The starting design was a 66-residue minibinder set against antibiotic biosynthesis monooxygenase from Geothrix. Its first helix lay across a largely hydrophobic helical surface of the target, and its first strand paired with a target strand. Nothing here was measured: all structures and outcomes are computed predictions.

Target sequence: MRPSPKSSVKVMSALLTARPEKQEEFLQTLQSLKHDIQQQSGCLECTIGQEASGGPEFFIFVVWKDLAHLEAHLDSEAFRILLGATSVLTAPAGFRFIAADSAFSPQGFLGRNRRAVS

Starting design: MKIENFIKLIKALVKLTDEVEIYFEIEAGEDEVKAIKIKVKSDKMTEKELEKFVKELIKELEEENQ

Co-folded model of the target and the binder:
Amino acid sequence: MRPSPKSSVKVMSALLTARPEKQEEFLQTLQSLKHDIQQQSGCLECTIGQEASGGPEFFIFVVWKDLAHLEAHLDSEAFRILLGATSVLTAPAGFRFIAADSAFSPQGFLGRNRRAVS
Amino acid sequence: MKIENFIKLIKALVKLTDEVEIYFEIEAGEDEVKAIKIKVKSDKMTEKELEKFVKELIKELEEENQ
């Protein structure tokens, strides 16, 4: 009996620490980006997280159906805006790209000290 | 490097995500991106092979701007 091939999705995540005086502006930018990204073809999930204390550390997590949809996102204005927004960070932005099992859930990325932002 | 070239770099590397995990630390400025750290991990390729691939790709992208 041959095992079934695993399905995979493409995940982009970013850890973003905003300058304290720009925290509210940065959050509004991420919320706008979340809205735009969620409407792009192939977006299966888009989650924004913030430190539970309301501090300056933010997290964005996006799941794409496949490579082609991730590539289209990288060409989009939303991604350029995300890159430009890193200019208000106090530390280098950390971006991660992986392939993951299609059963992958964003709950693990939020952890106990982060909250989803609607 | 110019933002356009950074996006091209990301696009080239994400084609490998089934075999590798990719991590960037970046600082963005006016029309430019400075990659502070690029890490690539794989179960299938050695670190030396990955470093060579990344270096060649960056060189190729920088030559396109000249």
């Amino acid at each position: 009996m041959r095992p079934s091939p695993k399905s995979s999705v493409k995940v982009m995540s970013a850890l973003l620490t905003a300058r304290p005086e720009k925290q509210e502006e940065f959050l509004q930018t991420l919320q706008s980006l979340k809205h735009d990204i969620q409407q792009q073809s192939g977006c299966l999930e888009c989650t924004i997280g913030q430190e539970a204390s309301g501090g300056p550390e933010f997290f964005i997590f996006v799941v794409w159906k496949d490579l082609a949809h991730l590539e289209a996102h990288l060409d989009s204005e939303a991604f350029r805006i995300l890159l430009g927004a890193t200019s208000v960070l106090t530390a280098p932005a950390g971006f991660r790209f992986i392939a993951a099992d299609s059963a992958f859930s964003p709950q693990g990325f939020l952890g106990r000290n982060r909250r989803a932002v609607s | 490097m110019k933002i356009e070239n950074f996006i091209k770099l990301i696009k080239a590397l994400v084609k490998l995500t089934d075999e590798v995990e990719i991590y960037f630390e970046i600082e963005a400025g006016e029309d430019e991106v400075k990659a502070i750290k690029i890490k690539v991990k794989s179960d299938k390729m050695t670190e030396k092979e990955l470093e060579k691939f990344v270096k060649e790709l960056i060189k190729e992208l920088e030559e396109e701007n000249q």

Binder I7, I10 and V14 packed into the patch formed by target L67, L70, L74, F79, L83 and F97, flanked by salt bridges. Binder I22, F24 and I26 made backbone hydrogen bonds to target F97, F95 and A93, respectively. Below, residues belong to the binder unless labelled as the target's.

Trial 1 combined T17Q and K34E. In the first helix, T17 hydrogen-bonded to target K10 and packed against target F97, while K34, in the second strand, had no stable contact. The complex was predicted to be about as tight as the starting one. Q17 reached the backbone of target V11 and I98, apparently trading one polar contact for others, and E34 made no lasting contact.

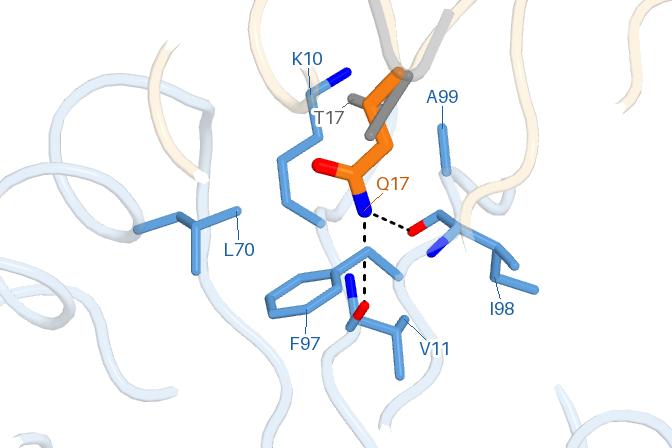
T17Q near target K10, V11, F97 and I98, with the old side chain in gray, the new one in orange and target residues in blue. Only one of the repeated predictions is pictured each time, with dashes for its possible hydrogen bonds; the text counts only contacts that most of the models share.

Trial 2 made L50A and F53Y in the second helix, where neither residue engaged the target. The computed verdict was neutral. The replacements also stayed off the interface, which probably explains the result.

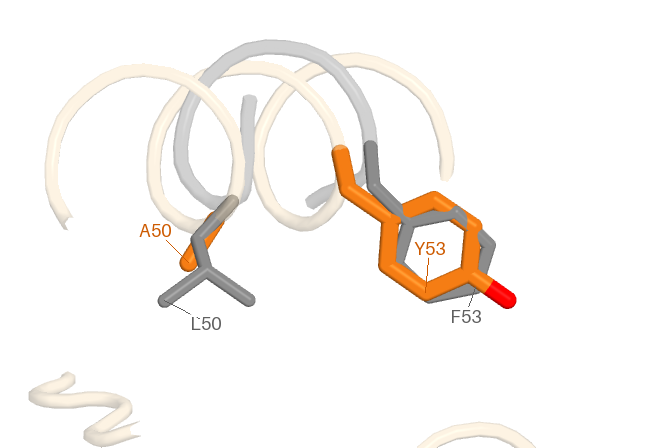
L50A and F53Y, with no target residue near enough to draw.

Trial 3 paired K15Q with F24I. K15 packed on target L67 and formed a salt bridge with target E71, and F24 rested against target F97. Predicted binding was essentially unchanged. Q15 hydrogen-bonded to target E71, and I24 preserved both the packing and the strand pairing, so each seemed an adequate substitute.

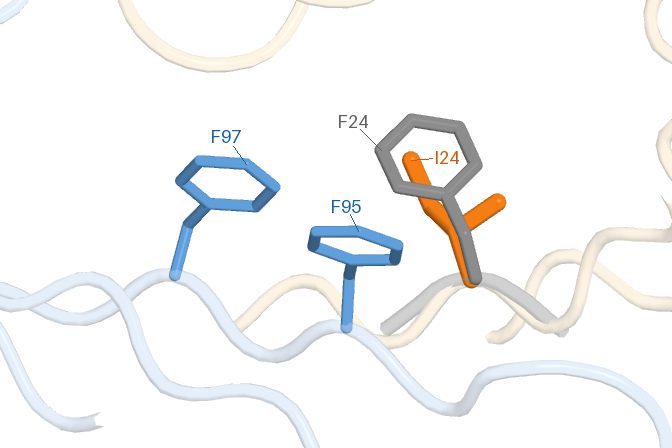
F24I beside target F95 and F97.

Trial 4 introduced I10N, K15F, E25Y and E27Q. I10 sat against target L74, F79 and F97, K15 bridged to target E71, and E25 and E27 lay by target P92, the former only grazing it. The complex was expected to be far looser than with the best design so far. No reliable pose emerged. A polar asparagine in the hydrophobic patch is a plausible cause, but it was not tested alone.

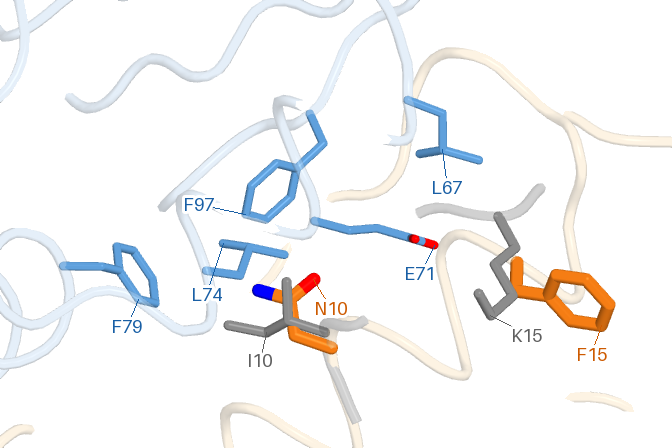
I10N and K15F with target L67, E71, L74, F79 and F97.

Trial 5 made I3L and I22V. I3 brushed target R80 and L83, and I22 paired with target F97 through its backbone. The prediction registered neither gain nor loss. Both conservative replacements kept those roles, although I7 lost its contact with target F79.

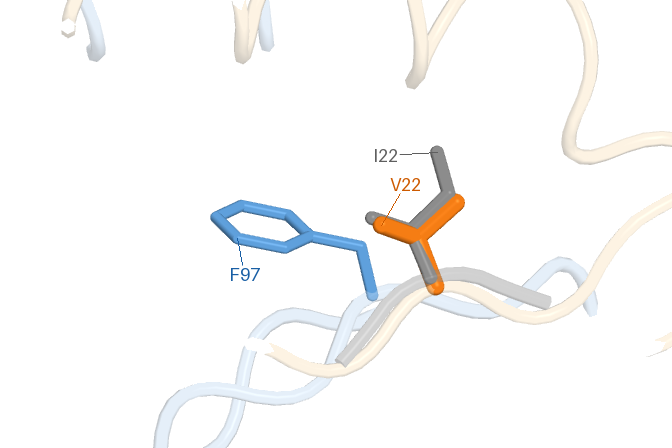
I22V next to target F97.

Trial 6 tested F6I and I7W in the first helix. F6 packed on target L83, and I7 on target L74, F79, R80 and L83. Modelled binding was impaired. I6 had no stable contact and W7 retained only target F79 and R80, suggesting that the smaller residue fell short while the bulky one fitted poorly.

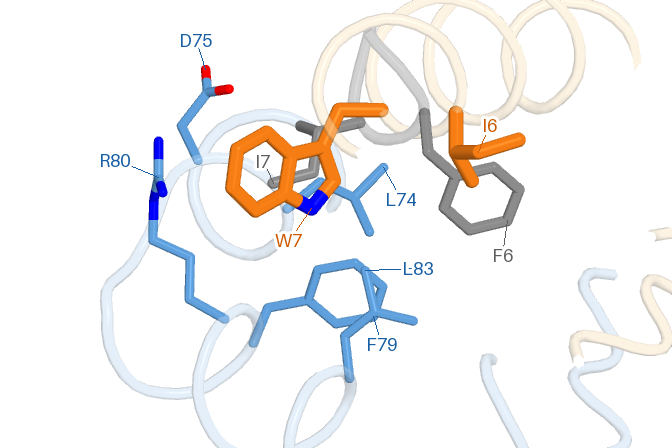
F6I and I7W facing target L74, F79, R80 and L83.

Trial 7 placed I22R and Y23I in the first strand. I22 paired with target F97, and Y23 covered target G94, F95 and R96. A looser complex was predicted. R22 kept the backbone bond, but I23 touched only target R96, and T17 lost its contacts. Reduced coverage or arginine's charge may have contributed, so the starting design remained the best so far.

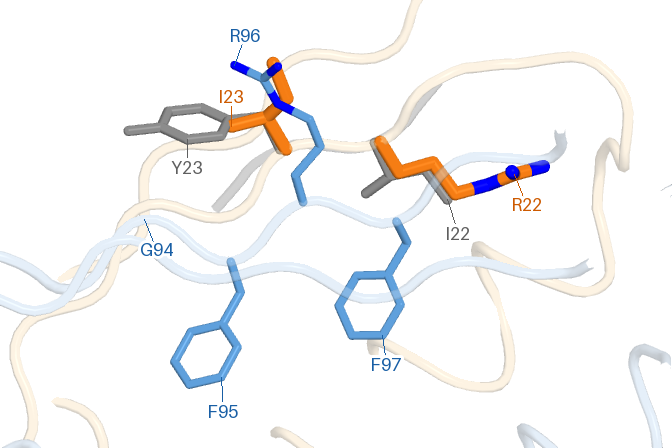
I22R and Y23I along target G94, F95, R96 and F97.

Trial 8 combined F6L, T17Q, E27I and A28L. F6 packed on target L83, T17 on target F97 while bonding to target K10, and E27 on target P92; A28 barely reached target L83, T86 and S87. The computed verdict was a gain, and all four mutations were carried forward. The pose shifted, and the strand pairing slid by two residues: F24 now paired with target F97, and L28 with target A93. L28 and I3 packed on target L83, which L6 now only brushed, while I27 made glancing contacts. Q17 hydrogen-bonded to the backbone of target F97, and E25 formed a salt bridge with target R96. The new arrangement probably fitted better, though no single mutation can be credited.

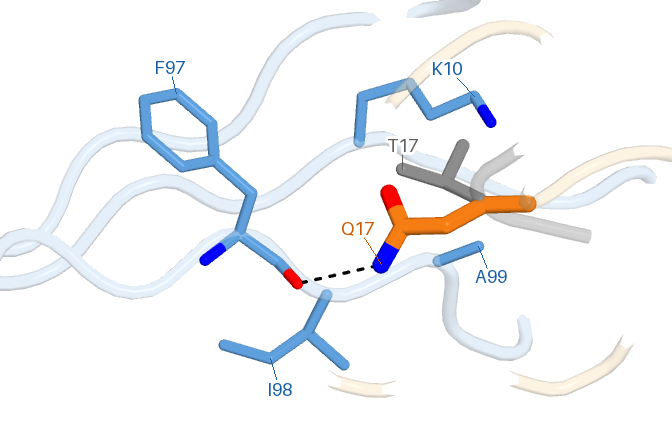
T17Q with target K10, F97, I98 and A99.

Trial 9 made F24Y and E25A in this new background. F24 packed on target F97, and E25 lay along target G94, F95 and R96, bridging to the arginine. Predicted binding was severely impaired. Y24 kept the phenylalanine's contacts, whereas A25 lost the salt bridge and touched only target R96; I3 also lost its packing. The missing acid is a likely factor, although the added hydroxyl may also have been poorly accommodated.

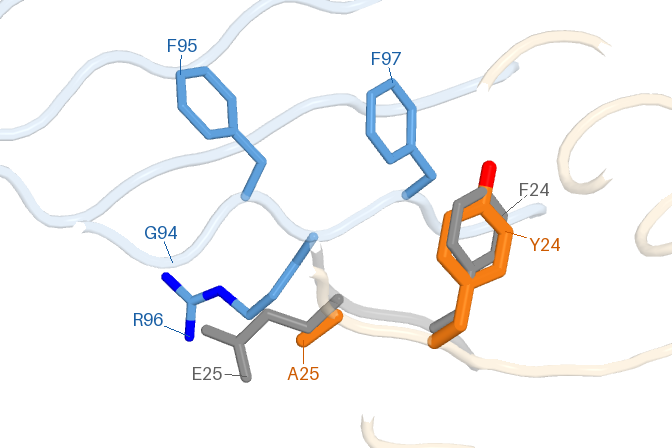
F24Y and E25A opposite target G94, F95, R96 and F97.

Trial 10 introduced I7S, K11Q, Y23Q and E25R. I7 packed on target L74, F79 and R80, and Y23 on target I98, while K11 and E25 formed salt bridges with target D75 and R96, respectively. The modelled complex was much looser than with the best design so far. S7 offered only a hydrogen bond to the backbone of target L74, Q11 hydrogen-bonded to target D75, Q23 disengaged, and R25 put a positive charge beside target R96. Lost hydrophobic packing and lost charge pairing probably compounded each other.

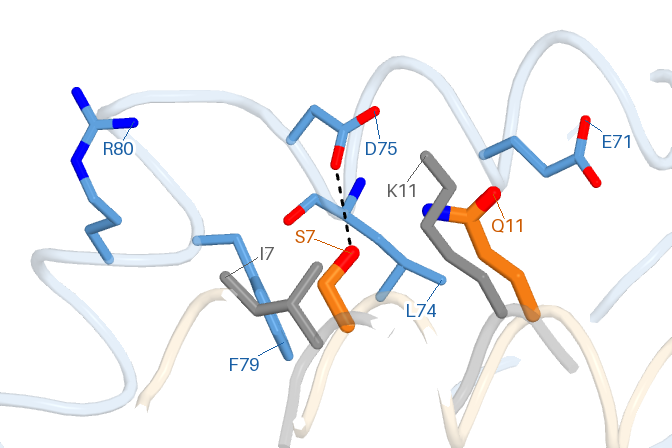
I7S and K11Q near target L74, D75, F79 and R80.

Trial 11 paired K34E with L50A, at two positions without stable target contacts. The prediction showed a gain, and both were retained. E34 now packed on target P92 and K11 regained packing on target D75, while A50 stayed off the interface. These modest changes do not clearly explain the result. Both mutations had appeared in neutral trials before the pose shifted, so context may have mattered.

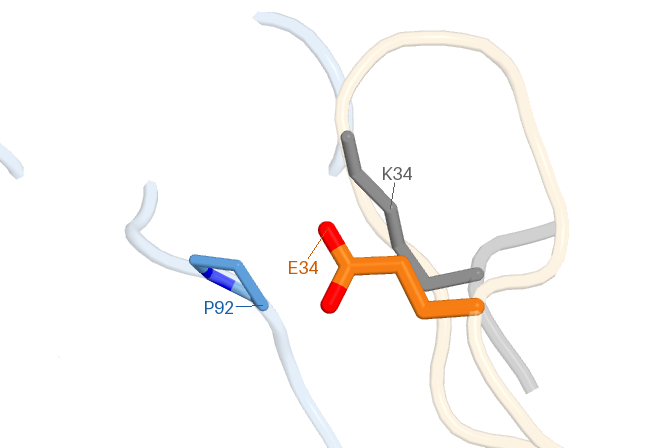
K34E beside target P92.

Trial 12 made F24N and D31N. F24 packed on target F97, and D31, in a loop, hydrogen-bonded to target S87. Binding was computed to be far weaker. N24 kept the backbone bond but lost the packing, and N31 only skimmed target S87. Strand pairing at position 24 may be insufficient without a hydrophobic side chain, though the loop change could share responsibility.

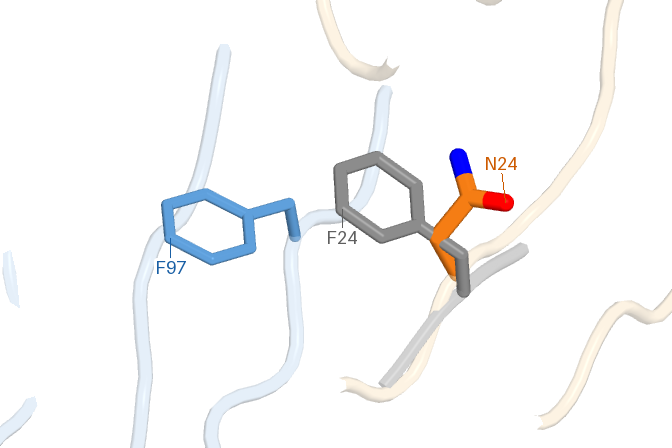
F24N next to target F97.

Trial 13 combined I3P, I7V, I10L and F24E. Together, the original residues covered target L74, F79, R80, L83 and F97. The complex was predicted to be far looser, and it could not be modelled with confidence. Reshaping three helix contacts while placing a charge by target F97 probably disrupted the hydrophobic core of the interface.

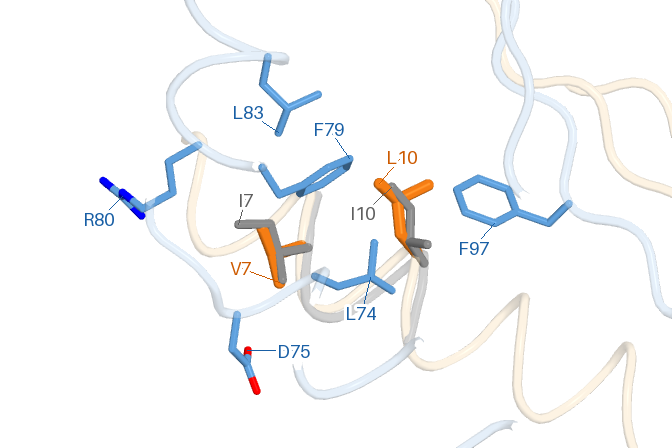
I7V and I10L with target L74, F79, R80, L83 and F97.

Trial 14 tested K11L and D31Y. K11 packed on target L74 and bridged to target D75, and D31 hydrogen-bonded to target S87. The computed verdict was a loss. L11 packed on target E71 and L74 but could not form the salt bridge, and Y31 contacted target S87 through packing and a backbone bond. I7 and I10 both lost contact with target F79, suggesting that the lysine may have helped seat the helix.

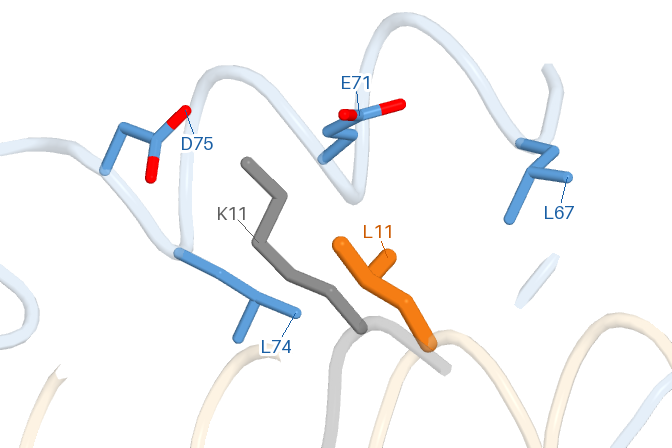
K11L among target L67, E71, L74 and D75.

Trial 15 made Y23I and E30G. Y23 by now barely contacted target F97, and E30, in a loop, formed a salt bridge with target R19. Predicted binding improved, and both mutations were kept. I23 packed on target R96 and I98. G30 gave up the salt bridge, and L28 moved its packing from target L83 to target F95. Y23I had been part of a predicted loss in trial 7, but with a different partner mutation and before the strand slid. Isoleucine may suit the new position, or glycine may have relaxed the loop.

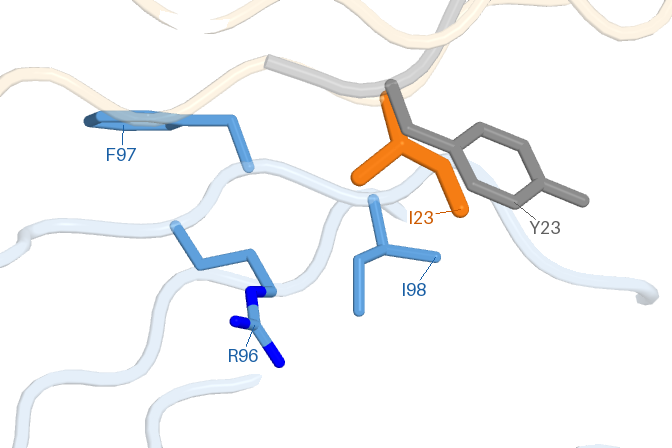
Y23I against target R96, F97 and I98.

Trial 16 made V20I in a loop and L61I in the second helix, neither of which held a target contact. The complex was predicted to be no different in strength from that of the best design so far. Both isoleucines remained off the interface, consistent with the neutral result, and neither was adopted.

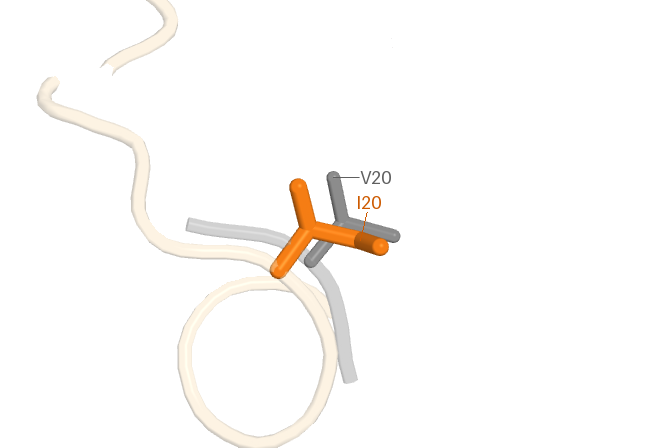
V20I, with no target residue within drawing range.

The best design overall came from trial 15 and carried F6L, T17Q, Y23I, E27I, A28L, E30G, K34E and L50A. Its interface was modelled with confidence, and it was predicted to bind far better than the starting design.

Final design: MKIENLIKLIKALVKLQDEVEIIFEIILGGDEVEAIKIKVKSDKMTEKEAEKFVKELIKELEEENQ

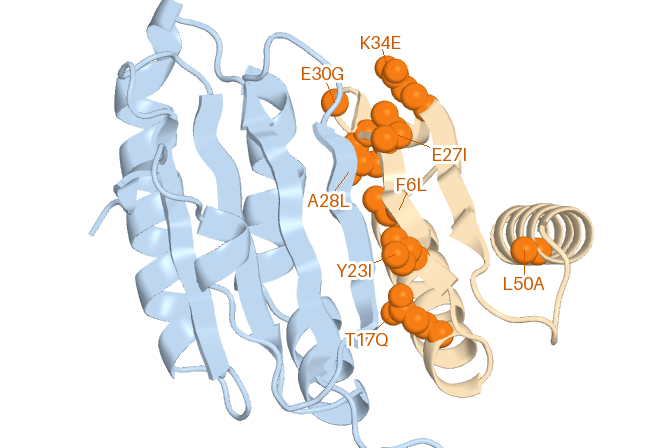
The final complex, with the target in pale blue, the binder in pale orange and side chains that differ from the start as orange spheres.

The predictions favor a binder that covers the target's hydrophobic patch with a helix and pairs with its strand. On the helix, aliphatic side chains at positions 3, 6, 7, 10 and 14 covered target L67, L70, L74, F79, L83 and F97. Around them, E4, K11, K15 and D18 complemented target R80, D75, E71 and K10, respectively, although glutamine was tolerated at 15 in the starting pose. Q17 added a hydrogen bond to the target backbone. On the strand, the favored alignment paired positions 24, 26 and 28 with target F97, F95 and A93, with isoleucine at 23, phenylalanine at 24, an acid at 25 facing target R96, and leucine at 28.

The predictions disfavored variants with polar residues at 7, 10 or 24, tryptophan at 7, tyrosine at 24, or loss of the native charge at 11 or 25. Because every trial changed several residues, these preferences are inferences rather than isolated effects.